Engineer: The target is divalent-cation tolerance protein CutA: MPALIVFCTAASPEEARTLTEALVGEKLAACVSVVSQVHSTYWWRGRMERANESLLIIKTQSGKFTALARRIKELHAYSVPEILAVPVVKGNPDYLKWLKESLLPSPPRKRGSRGVAGTGFPPSRE

The starting nanobody is: DVQLQESGGGLVQAGGSLRLSCAASGSITSSMKFGWWRQAPGKEREFVARIYNGEDILLADSVKGRFTISIDSAENTLALQMNRLKPEDTAVYYCFAGERVIYWGQGTQVTVSS

The predicted pose of the binder on its target:
């Protein structure tokens, strides 16, 4: 039910885009923001490693986390990817409403369906 | 600590086949993912295929049904069998090994002529 911010690092900007398109397209995330270049420093197997990575800031909700994490693990070049969630304790109510609605299953929709442009139509018809 | 070396690239006619190999040495572990990305001239690198735990295979949609990825763990060799090659498969192919640290080979050129 609560919204989550999930942090994930990708090995490259190209991987970050691949992950973003999958997560948003499959309604596992409402939004993914990418910081193209971050510098990561960490210990791995007795060595201090330094890497240039891309940071994904993923907006989703708690009910999606298990599927989202599984999908990231499937697509990611790392077998041990960073996937860390923090709860959203407060937020703009209008944004949080949009976030929840973005993750609802859409009604079945054939490709190229053209709704009437404009006001008053339910978002799920897009 | 991991060294990757691709081989098997070259020139091939459209419709033909080519087998790429990637020899891995150093601190290879069974917990790594192994796979291939490619880069065509003037384009961004794109995912091709990866294999994890010897059985978990993911292929890009553009190569499904044409490419097969496999590992020979006795030889520490990753292979990419490429069938029914098209001119758009022309690229430098890079193998990778990834756990938390990612390692790349130097790349091998594949050129598919009409």
């Amino acid at each position: 039910m609560p919204a989550l911010i999930v942090f994930c690092t990708a090995a490259s900007p190209e991987e970050a885009r691949t992950l973003t398109e999958a997560l948003v397209g499959e309604k596992l995330a409402a939004c993914v923001s990418v910081v193209s270049q971050v510098h990561s420093t960490y210990w791995w197997r007795g060595r201090m490693e330094r890497a240039n990575e891309s940071l994904l800031i993923i907006k989703t909700q708690s009910g999606k986390f298990t599927a989202l994490a599984r999908r990231i693990k499937e697509l990611h070049a790392y077998s041990v990817p960073e996937i860390l969630a923090v709860p959203v304790v407060k937020g703009n109510p209008d944004y949080l409403k949009w976030l929840k609605e973005s993750l609802l299953p859409s009604p079945p929709r054939k490709r190229g369906s053209r709704g009437v442009a404009g006001t008053g139509f339910p978002p799920s018809r897009e | 600590d991991v060294q990757l070396q691709e081989s098997g690239g070259g020139l091939v006619q459209a419709g033909g086949s080519l087998r790429l190999s990637c020899a891995a040495s150093g601190s290879i572990t069974s917990s790594m993912k192994f796979g291939w990305w490619r880069q065509a001239p003037g384009k961004e690198r794109e995912f091709v295929a990866r294999i994890y735990n010897g059985e978990d295979i993911l292929l890009a949609d553009s190569v499904k049904g044409r490419f097969t990825i496999s590992i020979d763990s006795a030889e520490n060799t990753l292979a990419l069998q490429m069938n029914r090659l098209k001119p758009e498969d022309t690229a430098v192919y890079y193998c990778f090994a990834g756990e938390r640290v990612i390692y790349w080979g130097q790349g091998t050129q594949v050129t598919v002529s009409s």

Analyst: Every structure and binding outcome here comes from computation rather than measurement.

Engineer: What happens with p.Arg50Lys and p.Ile102Tyr in the binder?

Analyst: Arg50, in CDR2, hydrogen-bonds to the backbone of target Glu74, and Ile102, in CDR3, rests against target Ala11 and Tyr78. The mutant ranks far lower than the start. It has no reliable docked arrangement, so contacts cannot tell us which change is responsible.

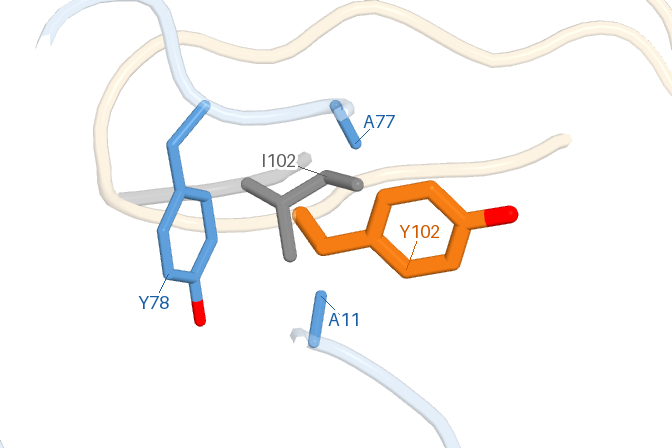
Binder change p.Ile102Tyr is shown with the old side chain gray, the new one orange, and target Ala11, Ala77 and Tyr78 blue. The close-ups each come from a single predicted structure, whose polar contacts are dashed; some don't hold up in repeat predictions, and the text doesn't count them.

Engineer: How does p.Ser31Asp fare?

Analyst: Ser31, in CDR1, makes a backbone hydrogen bond to target Ser79. Predicted binding is reduced. Aspartate keeps that bond, and binder Phe47 and Leu58 gain contact with target Phe121, so the contacts leave the decline unexplained.

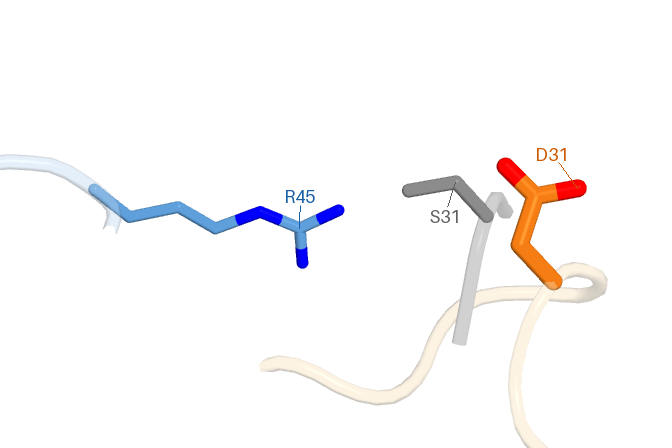
Binder change p.Ser31Asp is shown beside target Arg45.

Engineer: What about p.Glu55Asp, p.Gly98Ser and p.Val101Lys together?

Analyst: Glu55, in CDR2, has no lasting target contact. In CDR3, Gly98 grazes target Ala77, Tyr78 and Ser79, while Val101 lies against target Tyr42, Trp44 and Glu49. This mutant is inferior by the score. Ser98 hydrogen-bonds to the backbone of target Ala77, and Lys101 forms a salt bridge with target Glu49 but approaches the positive target Arg47. Binder Trp37 and Phe96 also lose their packing, which may outweigh the new bonds.

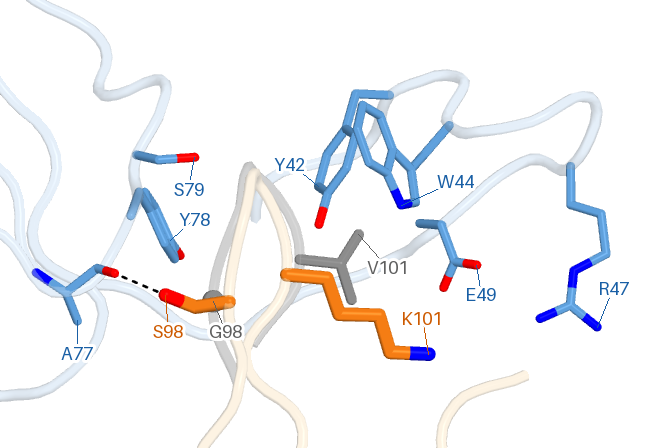
Binder changes p.Val101Lys and p.Gly98Ser appear with target Tyr42, Trp44, Arg47, Glu49 and Ala77.

Engineer: And p.Ile102Ala alone?

Analyst: This shortens the side chain resting on target Ala11 and Tyr78. Predicted affinity is lower. Alanine hardly reaches either residue, binder Arg100 and Val101 lose some packing, and binder Asp1 loses its salt bridge to target Arg47. The smaller side chain probably leaves this loop less well supported.

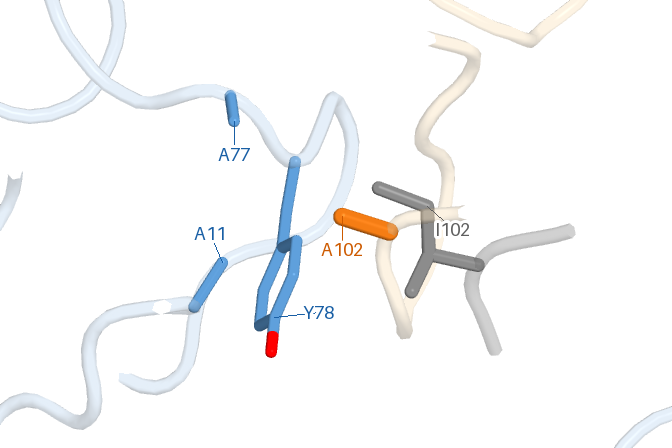
Binder change p.Ile102Ala is shown with target Ala11, Ala77 and Tyr78.

Engineer: What comes of combining p.Arg50Phe, p.Phe96Leu and p.Arg100Lys?

Analyst: Binder Arg50 bonds to the backbone of target Glu74. In CDR3, Phe96 contacts target Ala77, while Arg100 lies against target Tyr42, Trp44, Tyr78 and Val80, makes a backbone hydrogen bond to Tyr42, and pairs with Glu53 and Glu82. Predicted binding is greatly reduced. Phe50 trades the hydrogen bond for packing against target Leu75, His76 and Ala77, and Leu96 only brushes Ala77. Lys100 loses the bond to target Tyr42 and the contacts with Val80 and Glu82. Any of these losses could contribute.

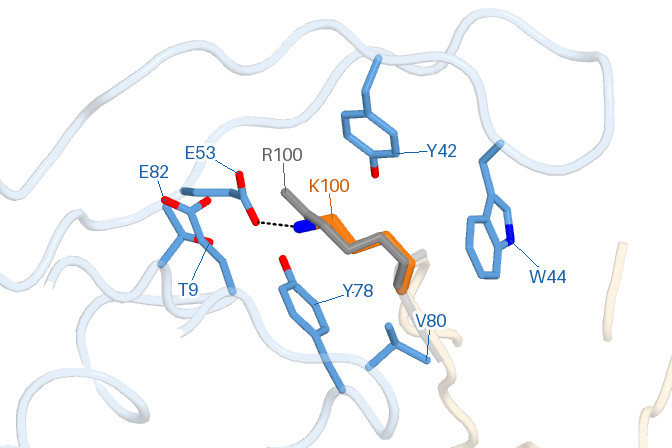
Binder change p.Arg100Lys appears among target Tyr42, Trp44, Glu53, Tyr78, Val80 and Glu82.

Engineer: What does p.Glu99Gln do?

Analyst: Glu99, in CDR3, touches target Trp44, forms a salt bridge with target Arg45, and pairs backbone to backbone with target Ser79 and Val80. The mutant ranks lower, so the start remains the best design so far. Glutamine preserves the backbone pairing but offers target Arg45 only a neutral hydrogen bond. Since the two side chains are similar in size, the negative charge probably matters.

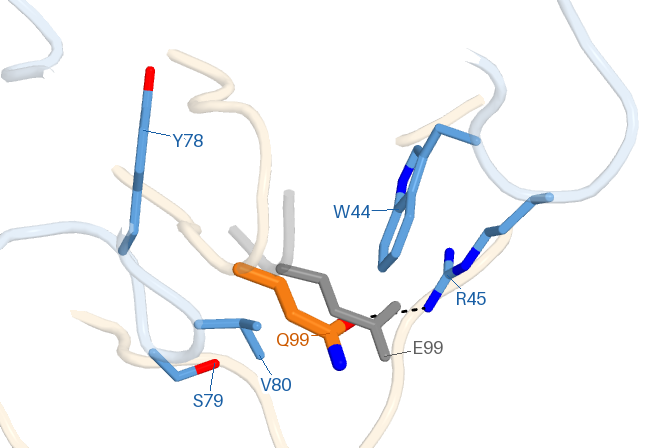
Binder change p.Glu99Gln is shown with target Trp44, Arg45, Ser79 and Val80.

Engineer: How about p.Met32Tyr, p.Val101Lys and p.Ile102Ala?

Analyst: Met32, in CDR1, skims target Ser79. Val101 contacts target Tyr42, Trp44 and Glu49, and Ile102 contacts target Ala11 and Tyr78. Predicted binding is improved, and all three changes carry forward. Tyr32 and Ala102 touch the target only lightly. Lys101 forms a salt bridge with target Glu49, hydrogen-bonds to the backbone of target Arg50, and lies along target Ala51 and Tyr78. Alanine alone ranks lower, as does the earlier combination containing Lys101, so context seems important. Perhaps alanine lets the lysine settle differently, but no single change can take the credit.

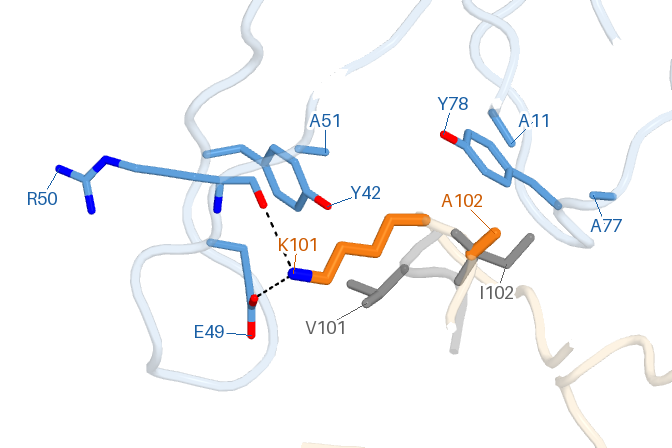
Binder changes p.Val101Lys and p.Ile102Ala appear with target Ala11, Glu49, Arg50, Ala51 and Tyr78.

Engineer: On that design, what does p.Arg50Phe do by itself?

Analyst: Binder Arg50 still bonds to the backbone of target Glu74. Predicted affinity is much lower. The ring settles against target Leu75, His76 and Ala77 but cannot donate a hydrogen bond. Backbone carbonyls at the end of a helix often lack partners, which may explain why a long, positive donor suits this spot.

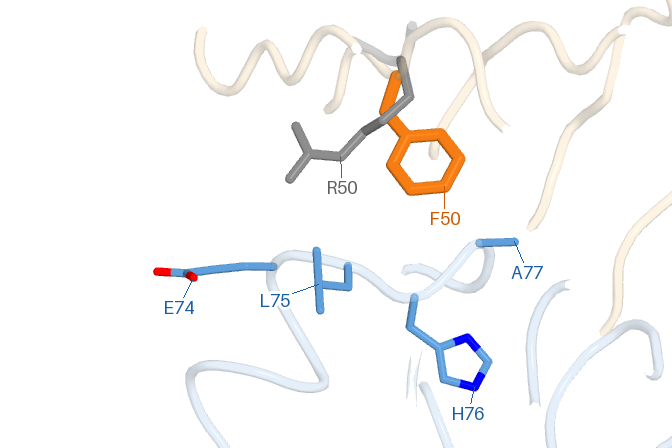
Binder change p.Arg50Phe is shown with target Glu74, Leu75, His76 and Ala77.

Engineer: What about p.Lys33Val with p.Glu99Leu?

Analyst: Lys33, in CDR1, hydrogen-bonds to the backbones of target Lys73 and His76 and touches Tyr78 and Ser79. Glu99 holds target Trp44, Arg45, Ser79 and Val80. The pair is far inferior by the score, and no dependable binding geometry emerges. Removing two charged anchors is a plausible cause, though their effects cannot be separated.

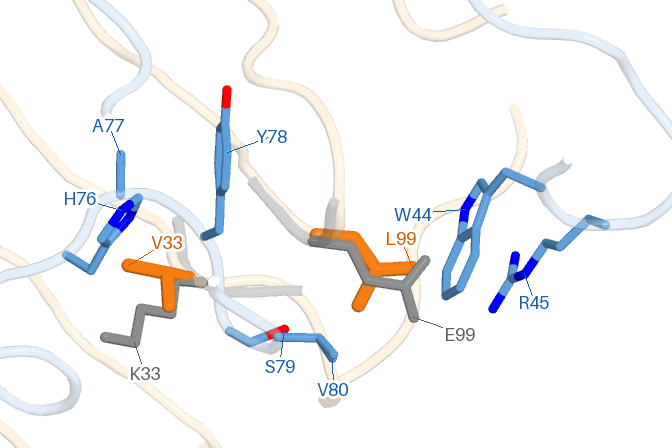
Binder changes p.Glu99Leu and p.Lys33Val appear with target Trp44, Arg45, His76 and Ser79.

Engineer: And p.Lys33Tyr, p.Glu99Ser and p.Ala102Val?

Analyst: Lys33 and Glu99 begin with those same contacts, and Ala102 grazes target Ala11 and Tyr78. This mutant ranks far lower. Its placement on the target is too uncertain to assign contacts. Tyrosine and serine can hydrogen-bond, but they may be poor substitutes for the original charges and shapes.

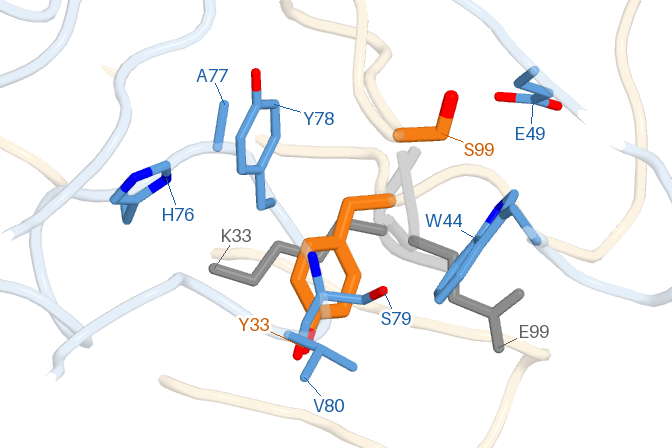
Binder changes p.Lys33Tyr and p.Glu99Ser are shown with target Trp44, Glu49, His76 and Ser79.

Engineer: How do p.Arg50Ile, p.Leu58Trp and p.Glu99Leu fare?

Analyst: Binder Arg50 bonds to target Glu74, its CDR2 neighbour Leu58 rests on target Leu75, and Glu99 pairs with target Arg45. Predicted binding is sharply reduced. Ile50 now touches target Leu75, and Trp58 touches Glu74. Leu99 retains the backbone pairing and target Trp44 contact without the salt bridge. Binder Tyr32 gains a hydrogen bond to target Arg45, but Lys101 loses target Arg50, Ala51 and Tyr78. Hydrophobic contact apparently fails to replace the polar interactions.

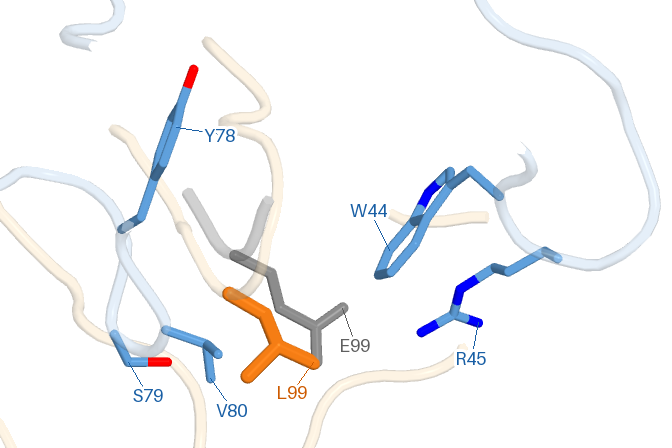
Binder change p.Glu99Leu appears with target Trp44, Arg45, Ser79 and Val80.

Engineer: What happens with p.Arg100Thr?

Analyst: In the best design so far, Arg100 only rests against target Trp44, without the salt bridges it makes in the starting design. The mutant is superior by the score, and the change is kept. Thr100 hydrogen-bonds to target Tyr42 through both backbone and side chain, and nestles against target Tyr42, Trp44 and Val80. A short, branched residue with a hydroxyl probably fits this strand more closely than a flexible arginine.

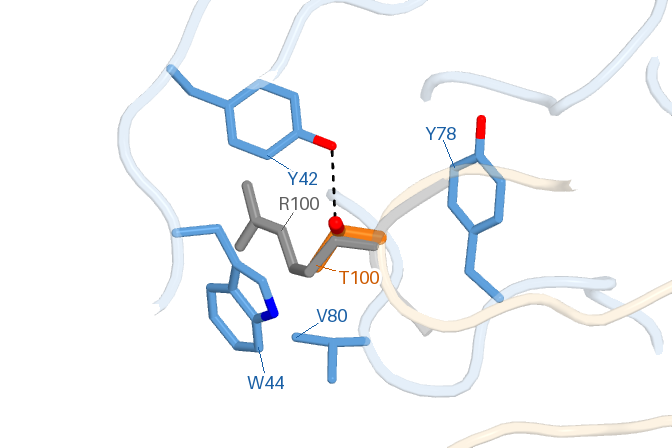
Binder change p.Arg100Thr is shown with target Tyr42, Trp44, Tyr78 and Val80.

Engineer: What about p.Arg50Lys, p.Glu99Asp and p.Tyr103Gly?

Analyst: Binder Arg50 holds the backbone of target Glu74. Glu99 has its usual partners plus a hydrogen bond to target Trp44, and Tyr103, in CDR3, brushes target Glu49. Predicted affinity is far lower, with no trustworthy docked structure. Both charges are conserved, so side-chain reach may matter, although glycine could also loosen the loop.

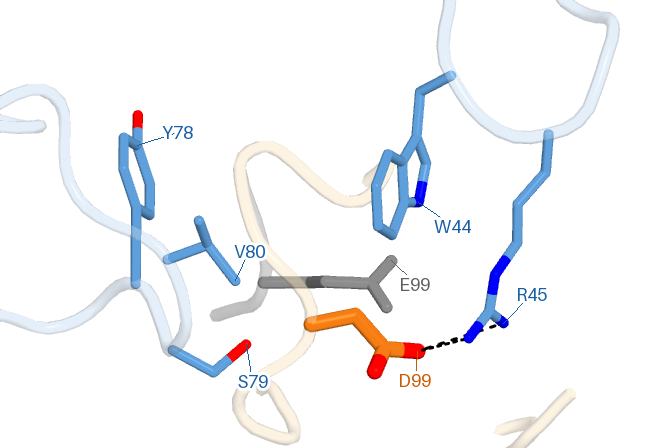
Binder change p.Glu99Asp appears with target Trp44, Arg45, Ser79 and Val80.

Engineer: And p.Phe34Tyr, p.Thr100Arg and p.Ala102Val together?

Analyst: Phe34, in CDR1, makes no persistent target contact. Thr100 engages target Tyr42, Trp44 and Val80, and Ala102 skims target Ala11 and Tyr78. The combination ranks much lower. Arg100 forms salt bridges with target Glu53 and Glu82, and Val102 meets target Ala11. However, the hydrogen bonds to target Tyr42 disappear, as does the one from Lys101 to target Arg50. Those bonds may be worth more than the added salt bridges.

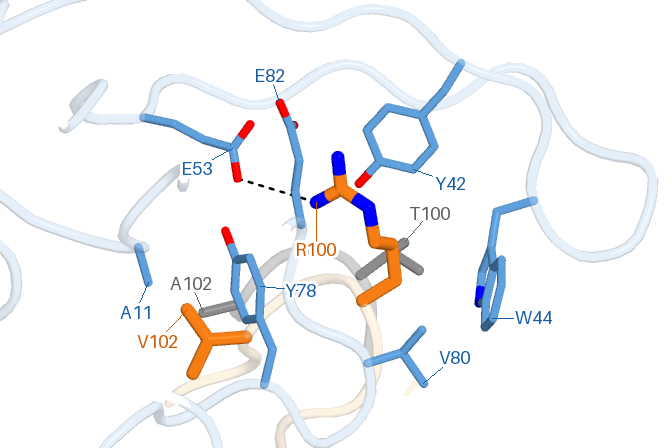
Binder changes p.Thr100Arg and p.Ala102Val are shown with target Ala11, Tyr42, Trp44, Glu53 and Glu82.

Engineer: How does p.Ser31Asp behave in the best design so far?

Analyst: Here Ser31 hydrogen-bonds to target Arg45, alongside its backbone bond to target Ser79. Predicted binding is essentially unchanged, and serine stays. Aspartate keeps the backbone bond and forms a salt bridge with target Arg45. The cost of stripping water from the charge may cancel that gain.

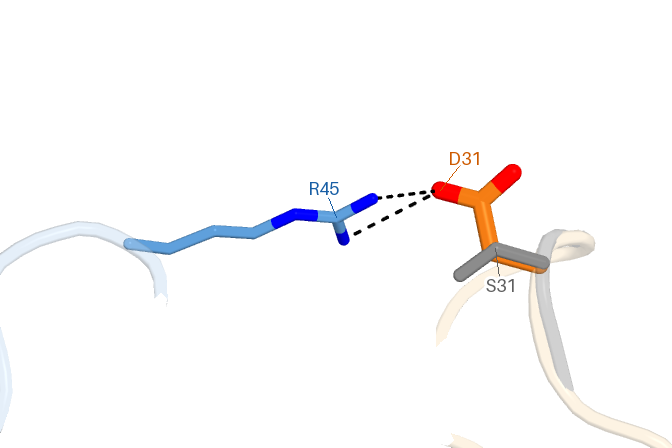
Binder change p.Ser31Asp appears next to target Arg45.

Engineer: What does p.Phe96Lys do?

Analyst: Phe96 sits against target Ala77. The mutant is greatly inferior by the score. Lysine still touches Ala77 and adds a salt bridge to target Glu15, but this site probably suits a broad, nonpolar ring better than a flexible, charged chain.

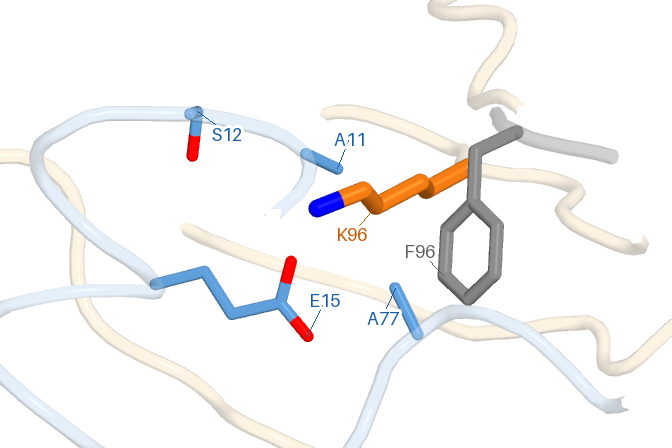
Binder change p.Phe96Lys is shown with target Ala11, Ser12, Glu15 and Ala77.

Engineer: What about p.Phe34Tyr with p.Asn53Lys?

Analyst: Neither Phe34 in CDR1 nor Asn53 in CDR2 has a stable target contact. Predicted affinity is higher, and both changes are kept. Neither new residue makes a stable contact either, so the contacts do not explain the gain. An indirect effect on loop shape or overall charge is possible.

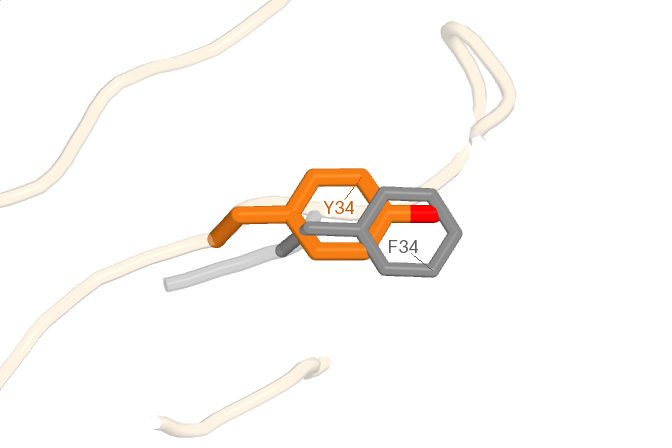
Binder change p.Phe34Tyr is shown with no target residue near enough to draw.

Engineer: Which design is best overall?

Analyst: The one carrying p.Met32Tyr, p.Phe34Tyr, p.Asn53Lys, p.Arg100Thr, p.Val101Lys and p.Ile102Ala. It ranks far higher than the start, and its interface is predicted with confidence. Its sequence is: DVQLQESGGGLVQAGGSLRLSCAASGSITSSYKYGWWRQAPGKEREFVARIYKGEDILLADSVKGRFTISIDSAENTLALQMNRLKPEDTAVYYCFAGETKAYWGQGTQVTVSS

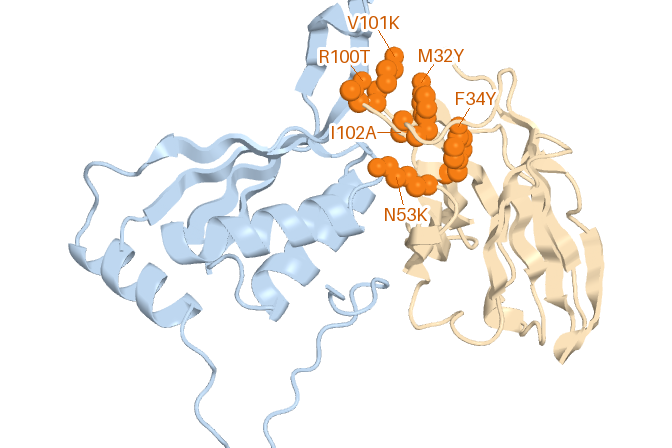
The whole final complex is shown with the target pale blue, the binder pale orange, and side chains that differ from the start as orange spheres.

Engineer: What does this target want from a binder?

Analyst: The predictions favor hydrogen bonds to the target's backbone, supported by close packing. Binder Lys33 and Arg50 supply long, positive donors for target Lys73, Glu74 and His76, although Lys33 is never changed alone. Binder Phe96 provides an aromatic surface for target Ala77. In the framework, Trp37 lies against target Glu14 and Glu15, and Glu44 pairs with target Arg17, but neither position is varied.

In CDR3, they favor glutamate at 99 for target Arg45, with its backbone paired to target Ser79 and Val80, and a compact threonine at 100 for target Tyr42. Lysine at 101 suits target Glu49 and the backbone of target Arg50 when accompanied by binder Tyr32 and Ala102. Binder Tyr34 and Lys53 are favored as a pair, for unclear reasons.

They disfavor hydrophobic replacements at binder position 50, loss of the charge at 99, and lysine at 96. Extra salt bridges alone do not reliably improve predicted binding, particularly when they come at the expense of existing hydrogen bonds or packing.